The target was a HicB-like antitoxin of toxin-antitoxin system domain-containing protein from Holdemanella, possibly a single domain of it.

Target sequence: MDYAMKVYPIHLENGKTEWCVEYPDLKGCVGGGDTIEEAIADAEATKAVYLRYLEENEKEQCSKS

Starting antibody Fv, numbered sequentially along each chain: VH: QVQLVQSGAEVKKPGSSVKVSCKASGGSIRYIATSWVRQAPGQGLEWMGRILFLNGIANYAQKFQGRVTITADESTSTAYMELSSLRSEDTAVYYCASREPDEDYFHAFLEIWGQGTMVTVSS VL: DIQMTQSPSSLSASVGDRVTITCRASQGIRDYLAWYQQKPGKAPKLLIYDTSSLDTGVPSRFSGSGSGTDFTFTISSLQPEDIATYYCQQGLGSRYTFGGGTKVEIK

The predicted pose of the binder on its target:
């Protein structure tokens, strides 16, 4: 399943911008960075870890039943 | 339950580097993100950065960018934090901390903490 | 990095008192806020995550509320074992930030 991505700027007090990336359909999955490209890479890495956790958790649940 | 055990206290001279280890054991450690947080004597908590164990991808607080390197060795379940160009104001207790993801969310909040490593920087 | 302004920096209260601590973020952080308790010589302990969710085993006298930029942590009836320093922490994006802490003492 493809997950929609939300990308938006964070305006820091020093006048710099951090970029934030979320996947609204993946509860709590967030990434960030100094550029949009870094923020997307961070978010995709986090998503990959989370999805792999969910996949293994699903297999473990089936084993225990 | 995941446990985090850190390396021992260190005394360092200004201008040198320190590398603190954080070994994870128990539970499933493959999917954890490990943060490094320091606390100078009598001061508050200061987040330094984090690393994802599985992918080795690290992020750093702007204050420490360029001086800190966080790495992980999945084969030994150990994360490392190296701080270079030490100054006396780097004297602090350094903590590693983490939490596993769960079904409802992946999050940045730190449930499991190591015991802390005192690093003293003095001439 | 997003600034977290925590107040007060210290407070003194009697056993049984209601204690309130606030945190303000320099910009909206949605619900990505946690509260920690730290006793002298110990590592911090997570109490509350996602603004208002109690971590496992945390007594119900602890609560959190707020959203966006303004957050509140409450101890409904202060107990002797609650003497500690409390910290908020934002978790939006890739760079997390702690508040400056609030030292809570018994009168």
């Amino acid at each position: 399943m493809d997950y929609a991505m939300k990308v938006y700027p964070i305006h820091l007090e020093n006048g710099k911008t951090e970029w934030c990336v979320e996947y609204p359909d993946l509860k709590g999955c967030v990434g960030g960075g100094d550029t949009i490209e870094e923020a997307i890479a961070d978010a995709e890495a986090t998503k990959a870890v989370y999805l792999r956790y969910l996949e293994e958790n699903e297999k473990e649940q089936c084993s225990k039943s | 339950q995941v446990q985090l055990v850190q390396s021992g206290a260190e005394v360092k001279k200004p201008g040198s580097s320190v590398k603190v280890s954080c070994k994870a054991s128990g539970g499933s450690i493959r999917y954890i993100a490990t943060s490094w947080v320091r606390q100078a004597p009598g001061q508050g908590l200061e987040w330094m950065g984090r690393i994802l164990f599985l992918n080795g991808i690290a992020n750093y607080a702007q204050k420490f960018q360029g001086r800190v390197t966080i790495t992980a060795d999945e084969s030994t379940s150990t994360a490392y934090m190296e701080l270079s160009s030490l100054r006396s104001e780097d004297t602090a207790v350094y903590y590693c901390a983490s939490r596993e993801p769960d079904e409802d969310y992946f999050h940045a909040f730190l449930e499991i903490w190591g015991q802390g490593t005192m690093v003293t920087v003095s001439s | 990095d997003i600034q977290m302004t925590q107040s007060p920096s210290s407070l003194s209260a009697s056993v049984g008192d209601r204690v309130t601590i606030t945190c303000r973020a320099s910009q909206g952080i949605r619900d990505y806020l946690a509260w920690y308790q730290q006793k002298p010589g110990k590592a911090p302990k997570l109490l509350i995550y996602d603004t208002s969710s109690l971590d496992t085993g945390v007594p119900s006298r602890f609560s959190g509320s707020g959203s966006g930029t303004d957050f509140t942590f409450t101890i409904s009836s202060l107990q002797p074992e609650d003497i500690a320093t409390y910290y908020c922490q934002q978790g939006l994006g890739s760079r997390y930030t702690f508040g400056g802490g609030t030292k809570v003492e018994i009168k």

All structures and binding changes described here are computational predictions, not observations.

Evaluation of heavy-chain L54F suggested essentially unchanged binding. In CDR-H2, leucine had rested against V49 of the target helix, and phenylalanine extended that contact to A48. The larger side chain fitted without evident benefit, so the starting design remained the incumbent.

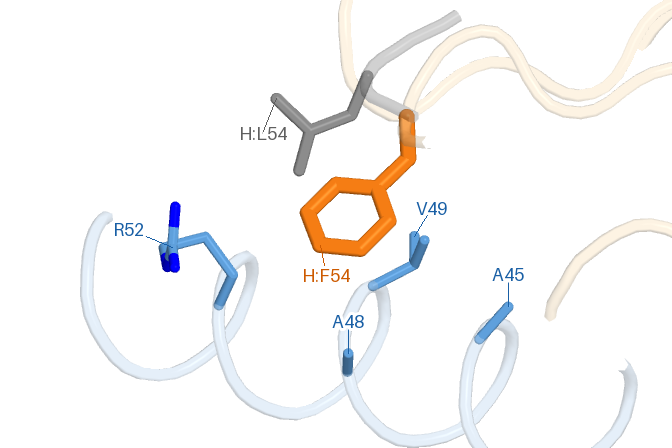
Heavy-chain L54F near target A48 and V49, with the old side chain gray, the new one orange and target residues blue. Each close-up shows one of several predicted models, with close polar atoms joined by dashes; the text follows the consensus of the predictions, so the two can differ.

With heavy-chain R50K, predicted affinity held steady. The CDR-H2 arginine had formed a salt bridge with target D42, whereas the shorter lysine kept the charge but found no stable partner. The contacts did not explain why this loss cost so little.

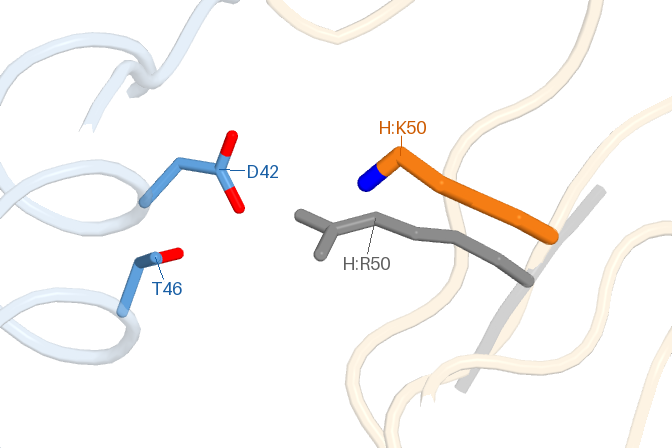
Heavy-chain R50K beside target D42 and T46.

Heavy-chain Y31H left the modelled grip much as it was. The CDR-H1 tyrosine had lain against target V49, R52, Y53 and E56, hydrogen-bonding to the last. Histidine, a smaller polar ring, retained R52 and the bond to E56, which may have sufficed.

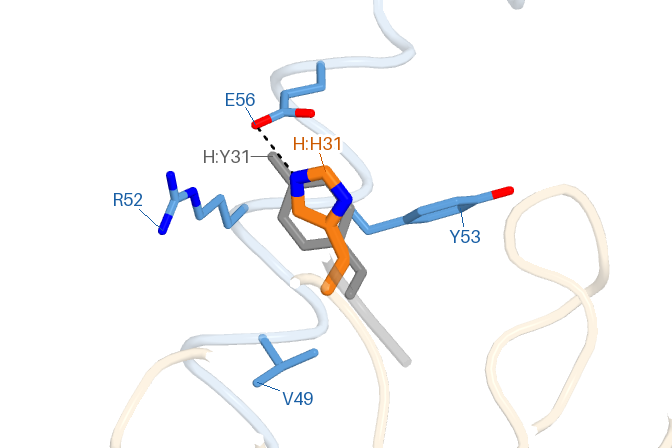
Heavy-chain Y31H among target V49, R52, Y53 and E56.

Against the incumbent, heavy-chain P101Y with light-chain G93K and R95M was predicted to be worse. In CDR-H3, the proline had packed against target Y53 and bonded to it through the backbone. In CDR-L3, the glycine had skirted the target's strands, and the arginine had paired with target D34. No reliable binding pose emerged, and no single mutation could be blamed.

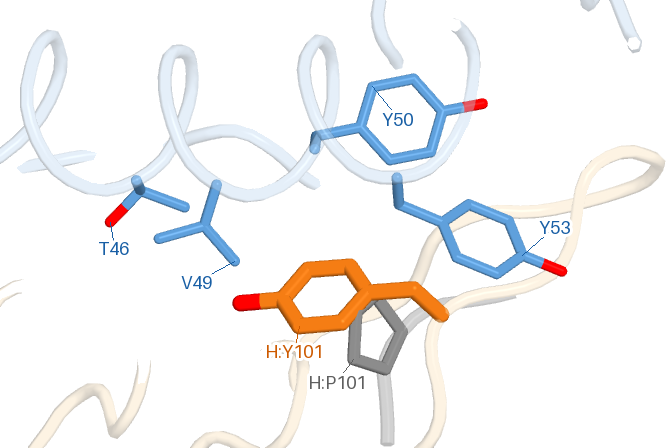
Heavy-chain P101Y with target T46, V49, Y50 and Y53.

Assessment of heavy-chain Y31R pointed to similar binding. Arginine only grazed target V49, giving up the tyrosine's broad packing and its bond to E56. The contacts offered no reason for this tolerance.

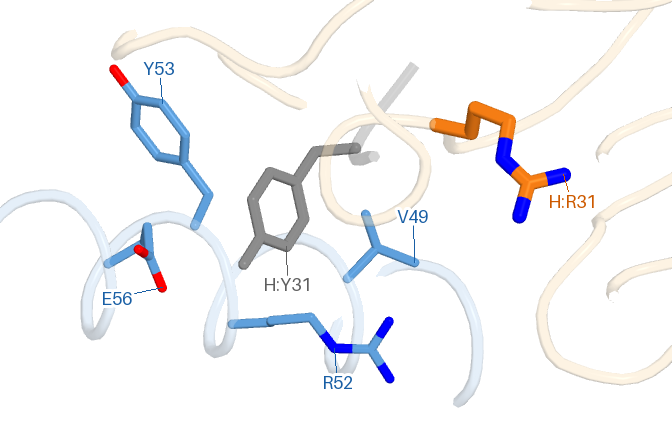
Heavy-chain Y31R with target V49, R52, Y53 and E56.

Heavy-chain L52F raised predicted affinity and became the incumbent. This CDR-H2 leucine had touched target A45, while phenylalanine lay against T46 and V49, probably covering the helix's nonpolar surface more fully. Nearby, heavy-chain N55 gained a hydrogen bond to the target A45 backbone, heavy-chain N59 bonded to target D42, and heavy-chain F106 reached target V49, although some light-chain packing was lost.

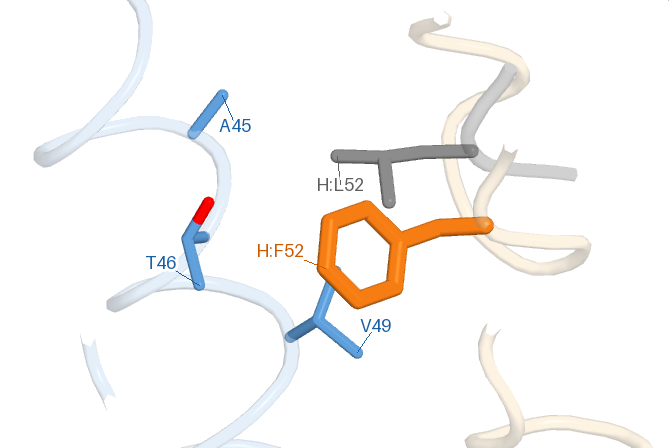
Heavy-chain L52F against target A45, T46 and V49.

The binder was next altered by heavy-chain I57N, which tightened its modelled grip. Asparagine kept the isoleucine's contact with target A45 and added a hydrogen bond to D42, suggesting that an amide suited this CDR-H2 site beside a carboxylate better than a hydrocarbon did. Light-chain S94 also bonded to target D42, and light-chain G93 made a backbone hydrogen bond with target G32. The new incumbent carried both L52F and I57N.

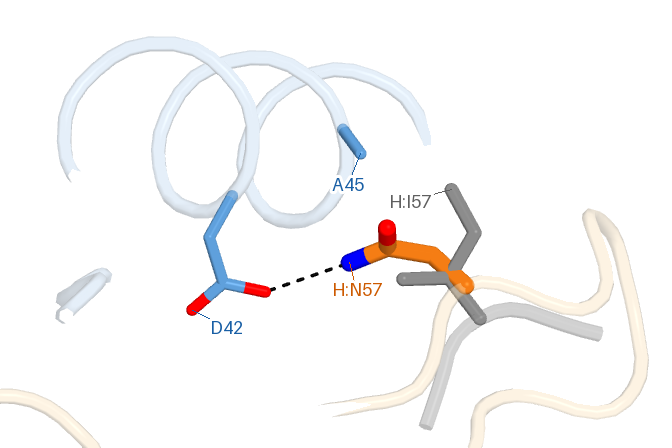
Heavy-chain I57N beside target D42 and A45.

Compared with that incumbent, light-chain Q27M was predicted to be equivalent and was not retained. The CDR-L1 glutamine had bonded to the backbone of target P9 and H11 while resting on I10. Methionine kept only the packing, so those hydrogen bonds appeared dispensable.

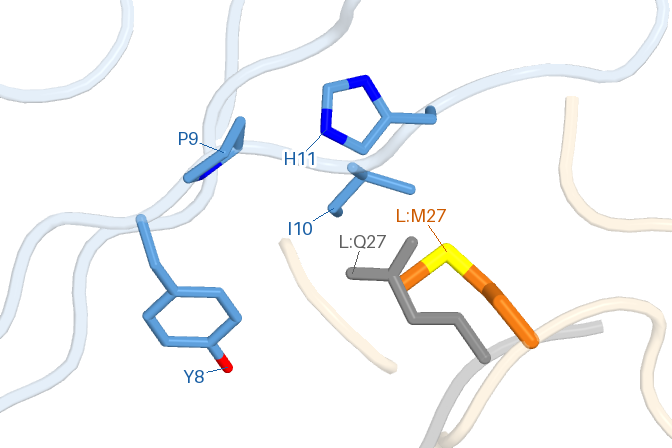
Light-chain Q27M beside target P9, I10 and H11.

Modelling light-chain R95Y suggested poorer binding. Arginine had formed salt bridges with target E18 and D34 and lain against G33. Tyrosine packed against E18 and G33 but could not offset the negative charge, the likely cause of the decline. A salt bridge between light-chain D31 and target K27 also disappeared.

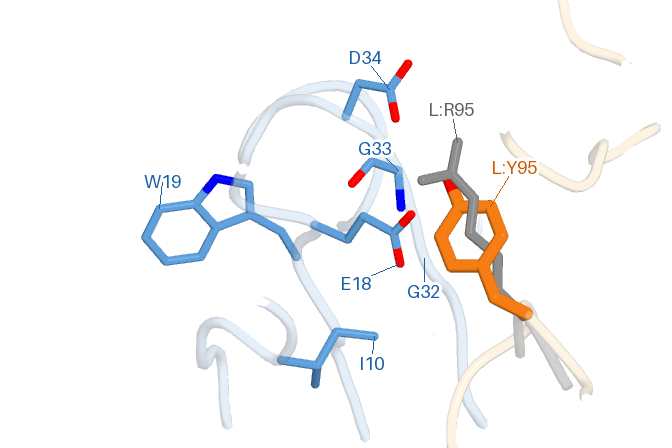
Light-chain R95Y among target E18, G33 and D34.

When heavy-chain Y31I and N59K were combined with light-chain Q27I, predicted affinity fell. Heavy-chain I31 lost the tyrosine's hold on the helix, and light-chain I27 kept target I10 but no hydrogen bonds. In CDR-H2, K59 still bonded to the target G32 backbone, but traded a hydrogen bond to D42 for a salt bridge with E38. This design alone could not separate their effects.

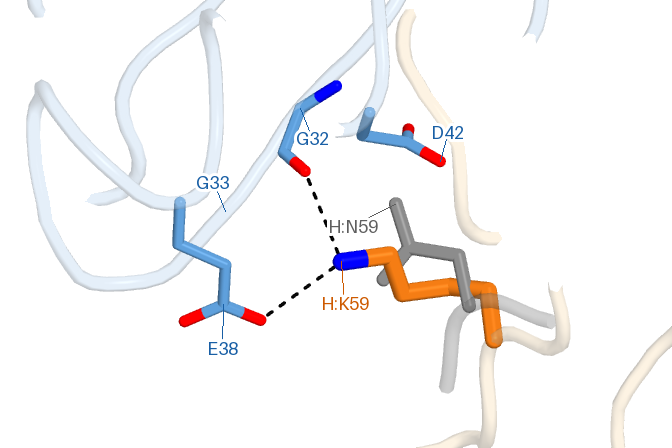
Heavy-chain N59K with target G32, E38 and D42.

Heavy-chain Y31N loosened the computed grip. Asparagine preserved the bond to target E56 and the contact with Y53, but lost V49 and R52, and several light-chain contacts also lapsed. Reduced packing may have mattered, though arginine had lost more without penalty in the starting design, so the surrounding mutations may have influenced the response.

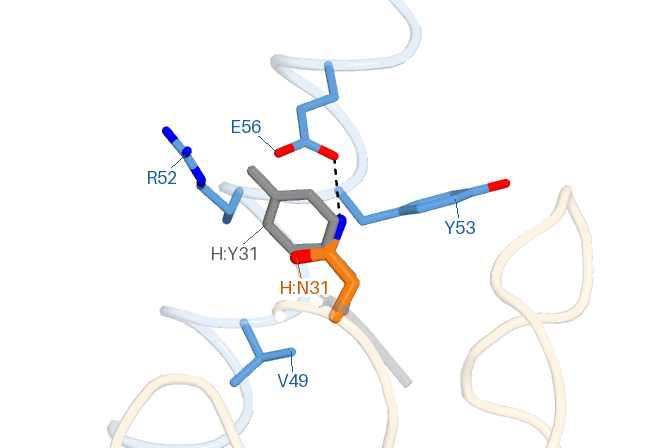
Heavy-chain Y31N with target V49, R52, Y53 and E56.

Relative to the incumbent, light-chain G93T was predicted to bind about equally. Threonine gained packing against target I10 and C20, but the glycine's backbone bond to G32 vanished, as did the contacts of light-chain Y32 and L92 with target V30 and Y8. Gains and losses plausibly cancelled.

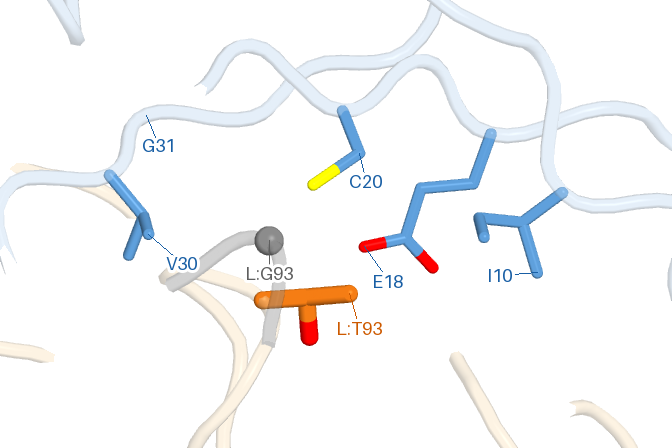
Light-chain G93T near target I10, C20 and V30.

Evaluation of heavy-chain A58T with light-chain L92Y and G93T indicated little change in predicted binding. Heavy-chain position 58 stayed on the fringe of target D42. In CDR-L3, Y92 replaced the leucine's packing against target Y8 with a hydrogen bond, while T93 touched target C20 and again lacked the bond to G32. None was carried forward.

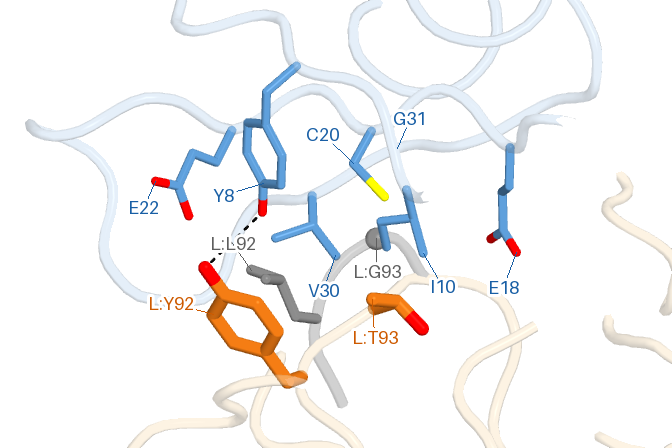
Light-chain L92Y and G93T near target Y8, I10 and C20.

With light-chain S94H, predicted affinity dropped. The CDR-L3 serine had fitted against target V30 and G31 while bonding to D42. Histidine lay over G31 and G32 without that bond, and heavy-chain N59 lost its bond to target G32 and its packing against D42. The ring was probably too bulky for this junction of strand and helix.

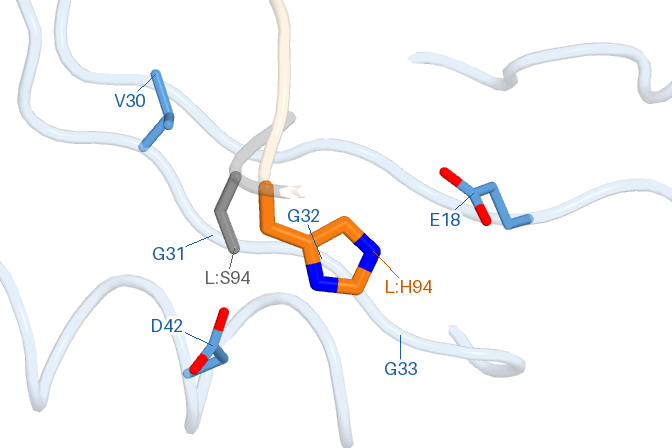
Light-chain S94H among target V30, G31, G32 and D42.

Heavy-chain Y31I, introduced alone, weakened the modelled grip. Isoleucine, branched and unable to hydrogen-bond through its side chain, made no lasting contact with the target. Heavy-chain I32 picked up target Y53, apparently without compensating. Y31I could therefore have contributed to the decline of the earlier combination containing it.

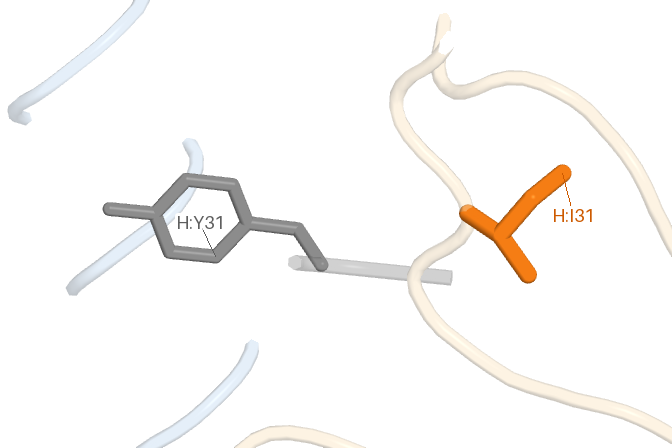
Heavy-chain Y31I, with the old binder laid onto the new pose and no target residue close enough to be drawn.

Measured against the incumbent's predicted binding, heavy-chain R50N was worse. The short, neutral asparagine lost the salt bridge to target D42, and both heavy-chain N59 and light-chain G93 lost their bonds to target G32. Since lysine had also lost the bridge without penalty, either positive charge or support for neighbouring contacts may have been what counted, although the two mutations were made in different backgrounds.

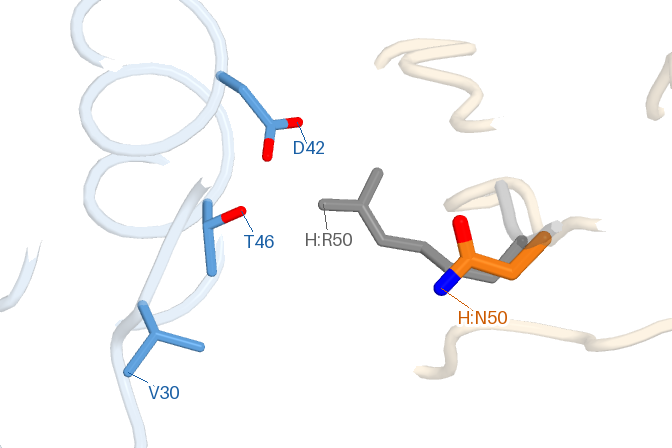
Heavy-chain R50N near target V30, D42 and T46.

Modelling heavy-chain E103R, Y105G and A108L together suggested better binding, and this CDR-H3 variant became the incumbent. The glutamate had only brushed the target helix, the tyrosine had rested on target K27, and the alanine had lacked a steady partner. Now R103 and G105 both bonded through their backbones to target Y50, while L108 packed against target G28 and V30. Heavy-chain P101 also gained target Y50, and light-chain Y32 took up contact with target K27. The loop seemed to seat more closely, but no mutation could be credited individually.

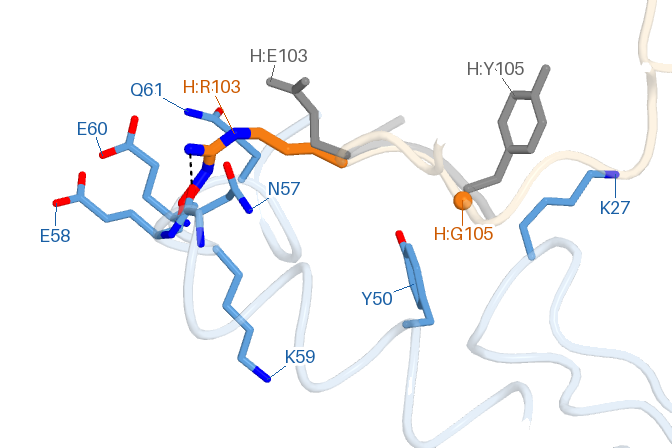
Heavy-chain E103R and Y105G with target K27, Y50 and N57.

The best design overall carried heavy-chain L52F, I57N, E103R, Y105G and A108L, with the light chain unchanged. It was predicted to bind far better than the start, with moderate confidence in the modelled interface.

Final sequence: VH: QVQLVQSGAEVKKPGSSVKVSCKASGGSIRYIATSWVRQAPGQGLEWMGRIFFLNGNANYAQKFQGRVTITADESTSTAYMELSSLRSEDTAVYYCASREPDRDGFHLFLEIWGQGTMVTVSS VL: DIQMTQSPSSLSASVGDRVTITCRASQGIRDYLAWYQQKPGKAPKLLIYDTSSLDTGVPSRFSGSGSGTDFTFTISSLQPEDIATYYCQQGLGSRYTFGGGTKVEIK

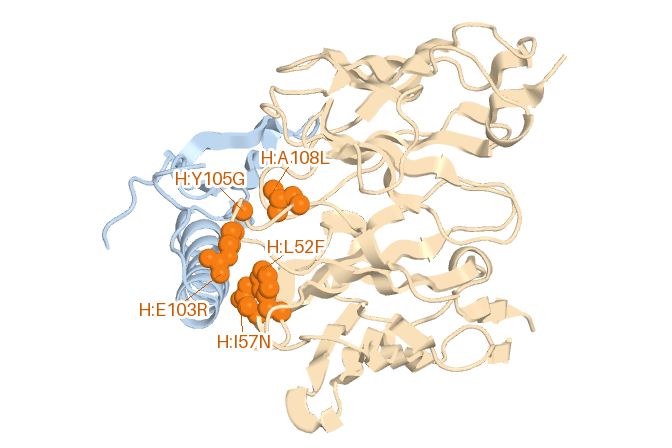
The final complex, with the target pale blue, the binder pale orange and side chains differing from the start shown as orange spheres.

On the target's helix, the predictions favored nonpolar cover around T46 and V49 and polar partners for D42. Phenylalanine at heavy-chain 52 supplied the cover, alongside heavy-chain F106, and tyrosine at heavy-chain 31 extended it toward target Y53 and E56. Target D42 was met by heavy-chain R50, N57 and N59 and the small hydroxyl side chain of light-chain S94. The favored CDR-H3 combined backbone hydrogen bonds to target Y50 with a leucine at 108 against target G28 and V30. Across the target's acidic E18 and D34, the preference was for arginine at light-chain 95.

The predictions argued against isoleucine or asparagine at heavy-chain 31, asparagine at heavy-chain 50, histidine at light-chain 94 and tyrosine at light-chain 95. Extra packing from heavy-chain 54 or light-chain 93 brought no clear gain. What they favored was closer cover of the helix that preserved the polar network around target D42.